Researcher: The target is a phosphopantetheine-containing protein from Gammaproteobacteria.

Target sequence: MHKHEFIALVEDFMDIKLTESAMSMQLVDLEGWDSLHAVRLLSELEMLTGHPVPIPAFLKANTLGDIHRLATLEEAL

Starting nanobody, numbered sequentially: QVQLVESGGGLVQAGDSLRLSCAASGLTSSNNRMGWFRQAPGREREFVASISTRGVTFYGTDSVKGRFAISRDNAKNTMYLQMNSLKPEDTAVYYCAANDYSSSGLPTYYWGQGTQVTVSS

A model of the two together, with the target as the first chain:
């Protein structure tokens, strides 16, 4: 999954506007982000990639870029 | 109760077009994403395309993106997949799916029963 596709997914699902600099933005600073949004994003990534995202690694993510890297690694498998 | 009913599959020749439809009933959220997946015999299910209620689309591979077009009619809760320039490699069972973003709970993914698409050379 390319960066711009990942950003578009987050924009659509959260109904917000982002730039590529948002990839290094802390999740705690992302307006409206919470644990329900995290679970929903995990569900979308699993469905779009066809593979589960590792829960322990997902829980350690601090930025959108961290989450994107997890989704990209799962596609490589 | 969410139900997804696929239609439009069939047997066609390489180069032909088909249009798949997925009629959804019982989706409770005004914010959802519908998609198409396919599974050929002996292969894992693969993502083809998806579209949200806002019209934001994703495609699985570049070869699909150039030949297939996803759309939806929110008033009818119906999603479509226009498949052009079909190849024998596109032969699979095509499944409709929906991710309903219920405000009160965890996301729930729903699956249709599938429609067969067969492309002969």
């Amino acid at each position: 999954m390319h960066k711009h596709e990942f950003i578009a997914l987050v924009e659509d699902f959260m109904d917000i506007k982002l730039t590529e600099s948002a990839m290094s933005m802390q999740l705690v600073d992302l307006e409206g982000w919470d644990s329900l949004h995290a679970v929903r994003l995990l569900s979308e990534l699993e469905m779009l990639t066809g593979h589960p995202v590792p829960i322990p690694a997902f829980l350690k993510a601090n930025t959108l870029g961290d989450i994107h890297r997890l989704a990209t690694l799962e596609e490589a498998l | 109760q969410v139900q997804l009913v696929e239609s439009g599959g069939g047997l066609v020749q390489a180069g032909d077009s088909l249009r798949l439809s997925c009629a959804a009933s019982g989706l409770t959220s005004s914010n959802n994403r519908m998609g198409w997946f396919r599974q050929a015999p002996g292969r894992e299910r693969e993502f083809v395309a998806s579209i949200s209620t806002r019209g934001v689309t994703f495609y699985g591979t570049d070869s699909v993106k150039g030949r297939f077009a996803i759309s939806r009619d929110n008033a009818k809760n119906t999603m479509y997949l226009q498949m052009n320039s079909l190849k024998p490699e596109d032969t699979a069972v095509y499944y409709c799916a929906a991710n309903d973003y219920s405000s009160s709970g965890l996301p729930t993914y729903y699956w249709g029963q599938g429609t067969q698409v067969t492309v002969s050379s």

Modeller: All structures and outcomes here are computed predictions, with none measured experimentally.

Researcher: Does p.Asn31Gln make this a weaker binder?

Modeller: Not weaker, just about equivalent in the predictions. Asn31, in the binder's CDR1, only grazes target Phe13, and the longer glutamine finds no lasting contact. The starting design remains the template, the best so far.

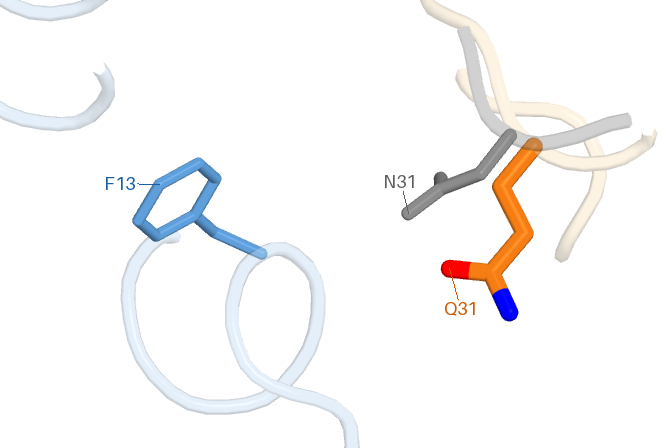
The p.Asn31Gln change near Phe13, with the old side chain gray, the new one orange and target residues blue. The close-ups each come from a single predicted structure, whose polar contacts are dashed; the text follows the consensus of the predictions, so the two can differ.

Researcher: Should p.Asn99Leu be considered a gain-of-binding variant?

Modeller: Yes, it gains predicted binding and becomes the template. In CDR3, asparagine touches and hydrogen-bonds to target Glu44, whereas leucine packs against Ser43, Glu44 and Met47. Binder Arg33 also reaches Met47, though other CDR3 residues lose contacts with target Arg40 and Glu44. Broader nonpolar packing seems to outweigh the lost hydrogen bonds.

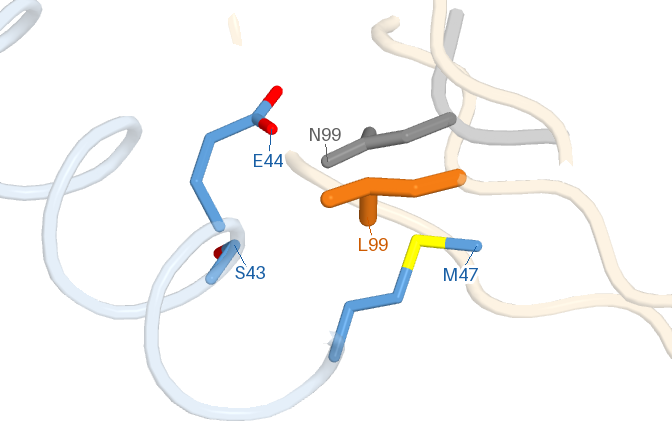
The p.Asn99Leu change beside target Ser43, Glu44 and Met47.

Researcher: With p.Arg54Lys, does the binder become less sticky?

Modeller: No, it is predicted to be about equally sticky, so the template stands. This CDR2 arginine forms salt bridges with target Asp12 and Asp15. Lysine keeps the Asp15 bridge and a hydrogen bond to Asp12's backbone, which apparently suffice.

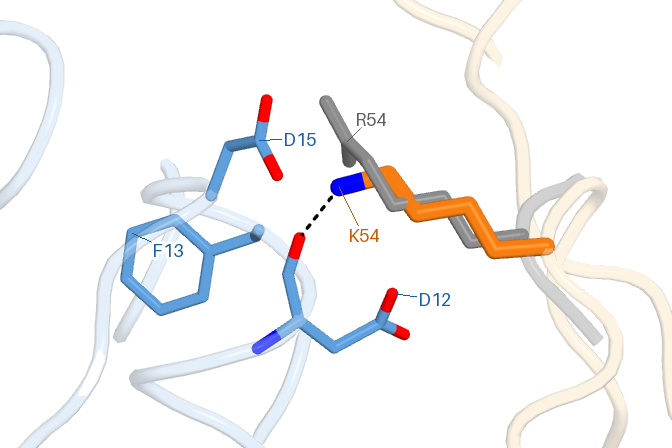
The p.Arg54Lys change with target Asp12, Phe13 and Asp15.

Researcher: Any binding penalty from p.Pro107Glu?

Modeller: Yes, a large predicted penalty, and the template keeps proline. Its ring, in CDR3, rests on target Val39 and Ser43. With glutamate, no reliable bound arrangement emerges. A charge may be unwelcome against valine, but there are no dependable contacts to confirm that.

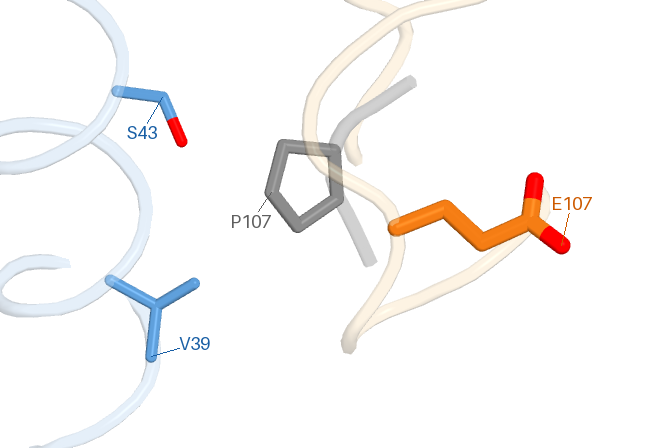
The p.Pro107Glu change near target Val39 and Ser43.

Researcher: I wonder whether p.Phe58Trp weakens binding.

Modeller: Yes, the predicted binding is weaker, so phenylalanine stays. From CDR2, it lies against Glu5, Ala8, Leu9 and Leu48 on the target's helices. Tryptophan loses Ala8 while keeping the others, suggesting that the larger ring fits this mostly nonpolar patch less well.

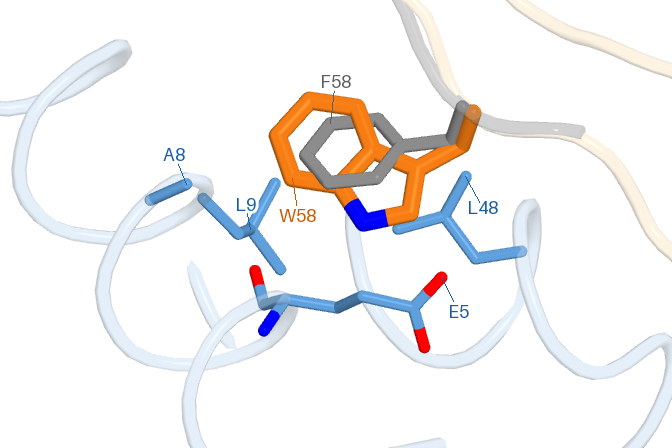
The p.Phe58Trp change among target Glu5, Ala8, Leu9 and Leu48.

Researcher: Does p.Phe58Glu count as a gain of binding?

Modeller: No, it loses predicted binding and is dropped. Glutamate still touches target Glu5 and Leu48 but gives up Ala8 and Leu9, although binder Val56 picks up Ala8. It also brings a negative charge close to Glu5, so repulsion probably adds to the lost packing.

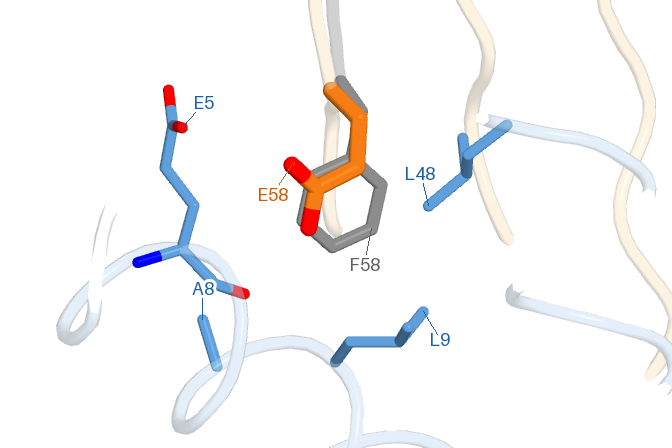
The p.Phe58Glu change with target Glu5, Ala8, Leu9 and Leu48.

Researcher: Is the binder less sticky with p.Tyr109Met?

Modeller: No, it is predicted to be stickier, and this becomes the template. Both side chains pack against target Met47 from CDR3, so the contacts alone don't explain the gain. Flexible methionine may settle against that nonpolar neighbour more comfortably than a rigid ring.

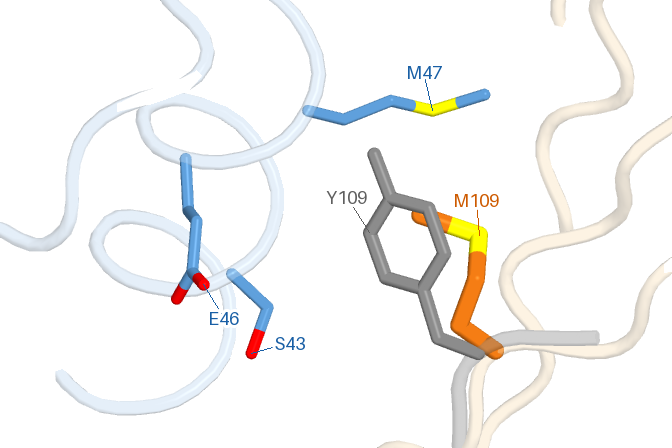
The p.Tyr109Met change near target Ser43, Glu46 and Met47.

Researcher: Does p.Pro107Phe carry a binding penalty?

Modeller: None is predicted, and no bonus either, so the template is unchanged. Phenylalanine trades proline's contacts with target Val39 and Ser43 for packing against Arg40, while binder Tyr101 loses its hydrogen bond to target Glu44. The new packing may roughly offset those losses.

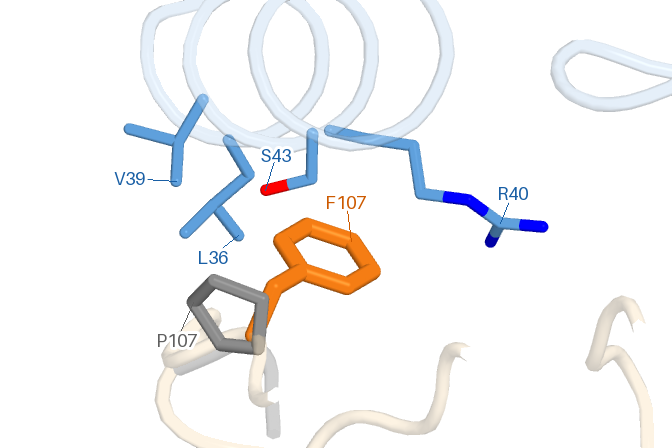
The p.Pro107Phe change with target Leu36, Val39, Arg40 and Ser43.

Researcher: Would p.Phe58Tyr make a weaker binder?

Modeller: Yes, weaker in the model, and it is set aside. Tyrosine loses target Ala8 but keeps the other partners, reaches Met1 and hydrogen-bonds to the backbone of Glu5 and Leu9. Those additions don't explain a decline, though burying a hydroxyl may cost more than its bonds return.

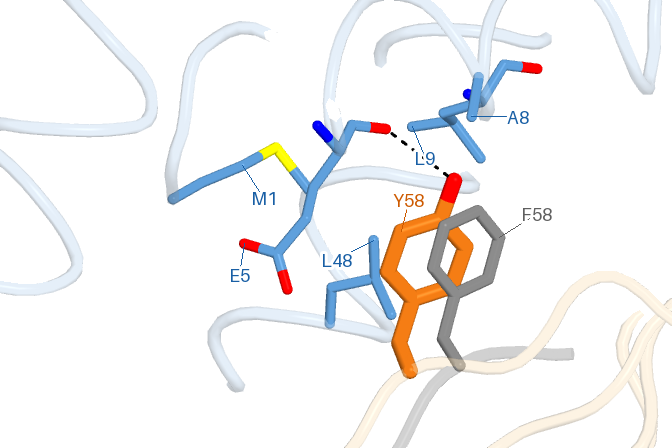
The p.Phe58Tyr change among target Met1, Glu5, Ala8, Leu9 and Leu48.

Researcher: Is p.Phe58Thr a gain-of-binding variant?

Modeller: No, it loses a great deal of predicted binding, and the template retains phenylalanine. Of the ring's target partners, threonine keeps only Leu48. It is probably too short to span the patch to Glu5, Ala8 and Leu9.

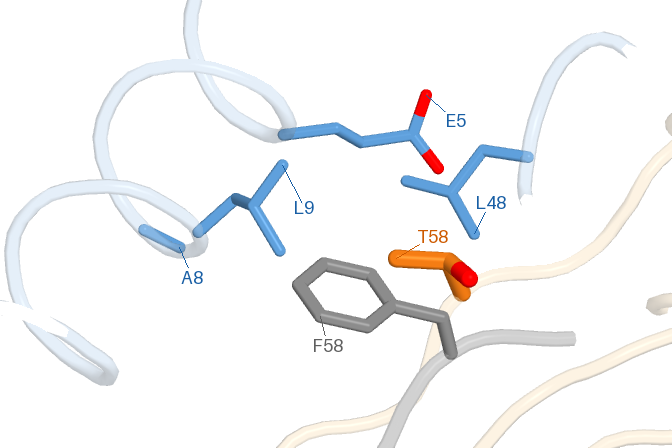
The p.Phe58Thr change with target Glu5, Ala8, Leu9 and Leu48.

Researcher: Does p.Pro107His leave the binder less sticky?

Modeller: Yes, less sticky by prediction, so proline stays. Histidine touches and hydrogen-bonds to target Ser43 but loses Val39. Unlike phenylalanine, it gains no packing on Arg40, and a polar bond seems a poor substitute for nonpolar contact here.

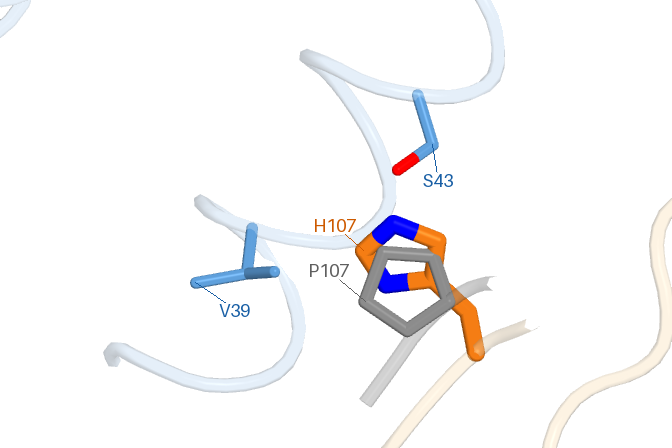
The p.Pro107His change beside target Val39 and Ser43.

Researcher: Any cost to binding from p.Leu99Tyr?

Modeller: Yes, a heavy predicted cost, and leucine is kept. Leucine nestles against target Ser43, Glu44 and Met47, whereas the tyrosine variant has no trustworthy modelled position on the target. The ring may be too bulky for that space, though this is only an inference.

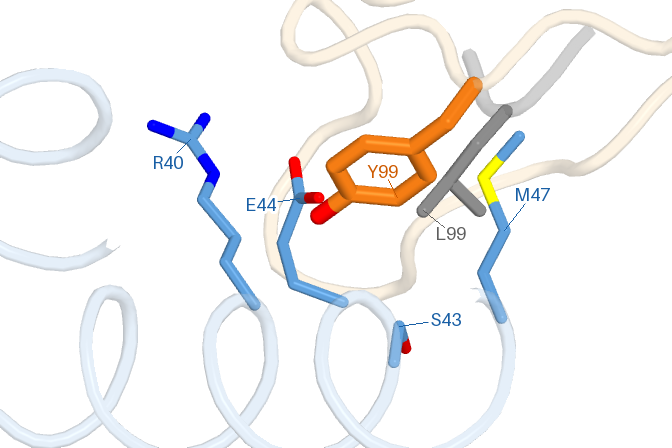
The p.Leu99Tyr change near target Arg40, Ser43, Glu44 and Met47.

Researcher: Can you tell me whether p.Ser52Ile weakens the binder?

Modeller: Yes, it is predicted to be much weaker and is discarded. This CDR2 serine hydrogen-bonds to target Asp12, which isoleucine can only lean against. Binder Arg54 also loses its hold on Asp15 and on Asp12's backbone. New packing by binder Arg33 and Val56 apparently cannot compensate for the disrupted polar network.

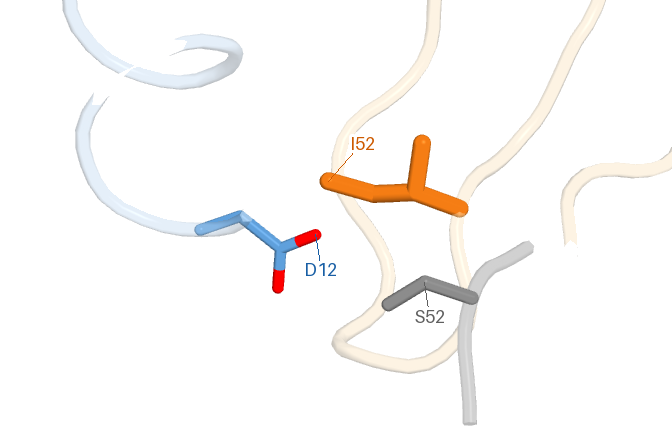
The p.Ser52Ile change beside target Asp12.

Researcher: Should p.Val56Leu be classed as gaining binding?

Modeller: Yes, it gains in the predictions and becomes the template. In CDR2, valine packs against target Asp12, while leucine reaches both Asp12 and Ala8. Binder Phe58 gives up Ala8 in turn, so the benefit may come from leucine covering that helix surface more snugly.

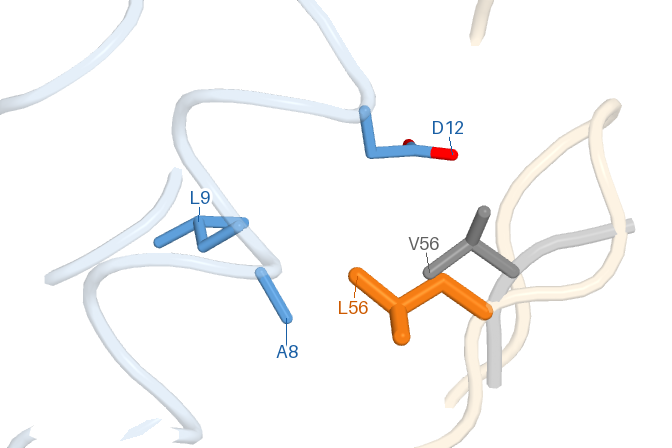
The p.Val56Leu change with target Ala8, Leu9 and Asp12.

Researcher: With p.Met34Leu, is any stickiness lost?

Modeller: No, the modelled stickiness is about equal, and the template keeps methionine. Either side chain at this CDR1 position has only marginal contact with target Met47, so there is presumably little to gain or lose.

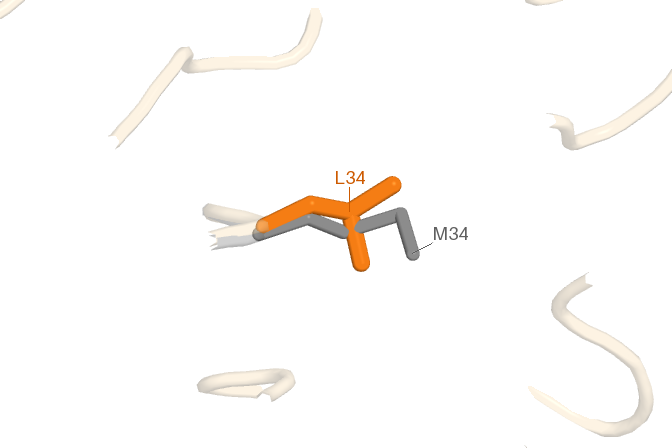
The p.Met34Leu change, with no target residue close enough to draw.

Researcher: Is there a binding penalty for p.Tyr101Arg?

Modeller: Yes, a steep predicted penalty, so tyrosine stays. In CDR3, it packs against target Arg40 and Ser43 and hydrogen-bonds to Glu44. Arginine instead forms salt bridges with Asp12 and Glu44, touches Phe13 and bonds through its backbone to Arg40. Binder Ser103 and Pro107 gain contacts with Arg40, while Asn31 loses its backbone bond there. The new contacts look attractive, but may not repay the lost aromatic packing and the rearrangement.

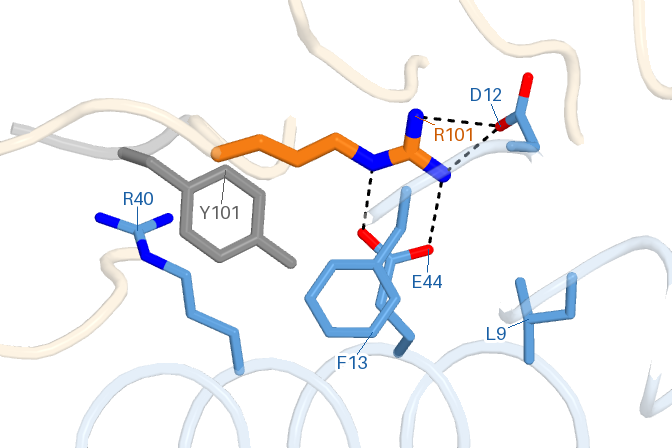
The p.Tyr101Arg change, with the old binder overlaid on the new pose, among target Leu9, Asp12, Phe13, Arg40 and Glu44.

Researcher: Does p.Ser52Arg give a weaker binder?

Modeller: Yes, far weaker in the model, and serine is retained. Arginine replaces the hydrogen bond to target Asp12 with salt bridges to Asp12 and Glu44. The backbone bond to target Arg40 passes from binder Asn31 to Gly105, and binder Arg33 packs against Glu44. Taken with isoleucine, this suggests the site needs a small side chain, even when a larger one offers complementary charge.

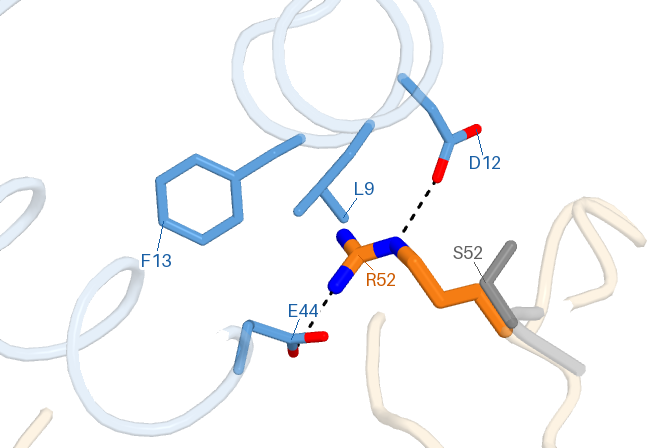
The p.Ser52Arg change with target Leu9, Asp12, Phe13 and Glu44.

Researcher: Would you call p.Leu99Lys a gain-of-binding variant?

Modeller: No, predicted binding falls sharply, and the template stands. Lysine still touches target Met47, hydrogen-bonds to Ser43 and forms a salt bridge with Glu44, but lacks leucine's packing on those last two. Binder Arg33 loses Met47, binder Asn31 loses Arg40, and CDR3 contacts around target Val39 shuffle. Stripping water from a charge in this nonpolar setting probably costs more than the bridge returns.

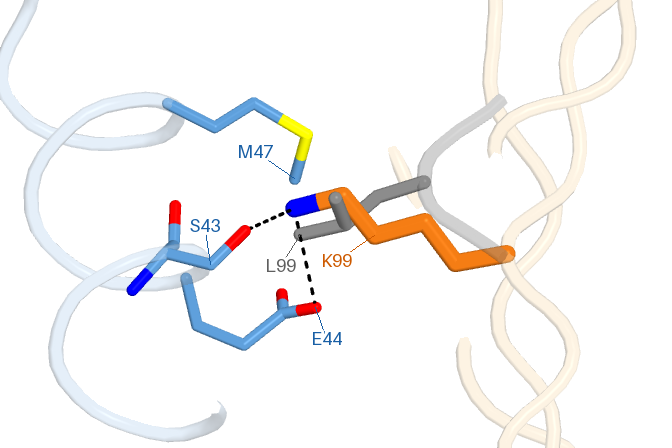
The p.Leu99Lys change beside target Ser43, Glu44 and Met47.

Researcher: Which design is best overall?

Modeller: The one carrying p.Val56Leu, p.Asn99Leu and p.Tyr109Met. It is predicted to bind far better than the starting nanobody, with a confidently modelled interface.

Final sequence: QVQLVESGGGLVQAGDSLRLSCAASGLTSSNNRMGWFRQAPGREREFVASISTRGLTFYGTDSVKGRFAISRDNAKNTMYLQMNSLKPEDTAVYYCAALDYSSSGLPTMYWGQGTQVTVSS

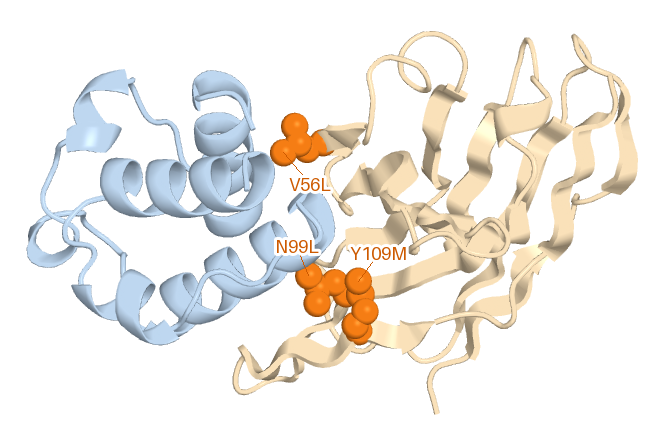
The final complex, with the target pale blue, the binder pale orange and the changed side chains as orange spheres.

Researcher: What does this target want from a binder?

Modeller: The predictions favor well-fitted nonpolar side chains on its helices. Binder Leu99 and Met109 meet target Met47, Leu56 covers Ala8, and Phe58 spans Glu5, Leu9 and Leu48. Framework Phe37 and Phe47 also touch target Met47 and Leu48, respectively, though neither is varied. Binder position 107 suits proline or phenylalanine, and position 101 prefers tyrosine to arginine.

Around target Asp12 and Asp15, they favor polar partners: a small serine at binder position 52 and arginine or lysine at 54, with binder Arg33 bridging target Asp12 and Glu44.

They argue against bulk at binder position 52, a large ring or positive charge at 99, polar replacements at 107, and larger, smaller or more polar substitutes for Phe58. Even on this acidic surface, extra salt bridges do not improve predicted binding when they displace a side chain that already fits.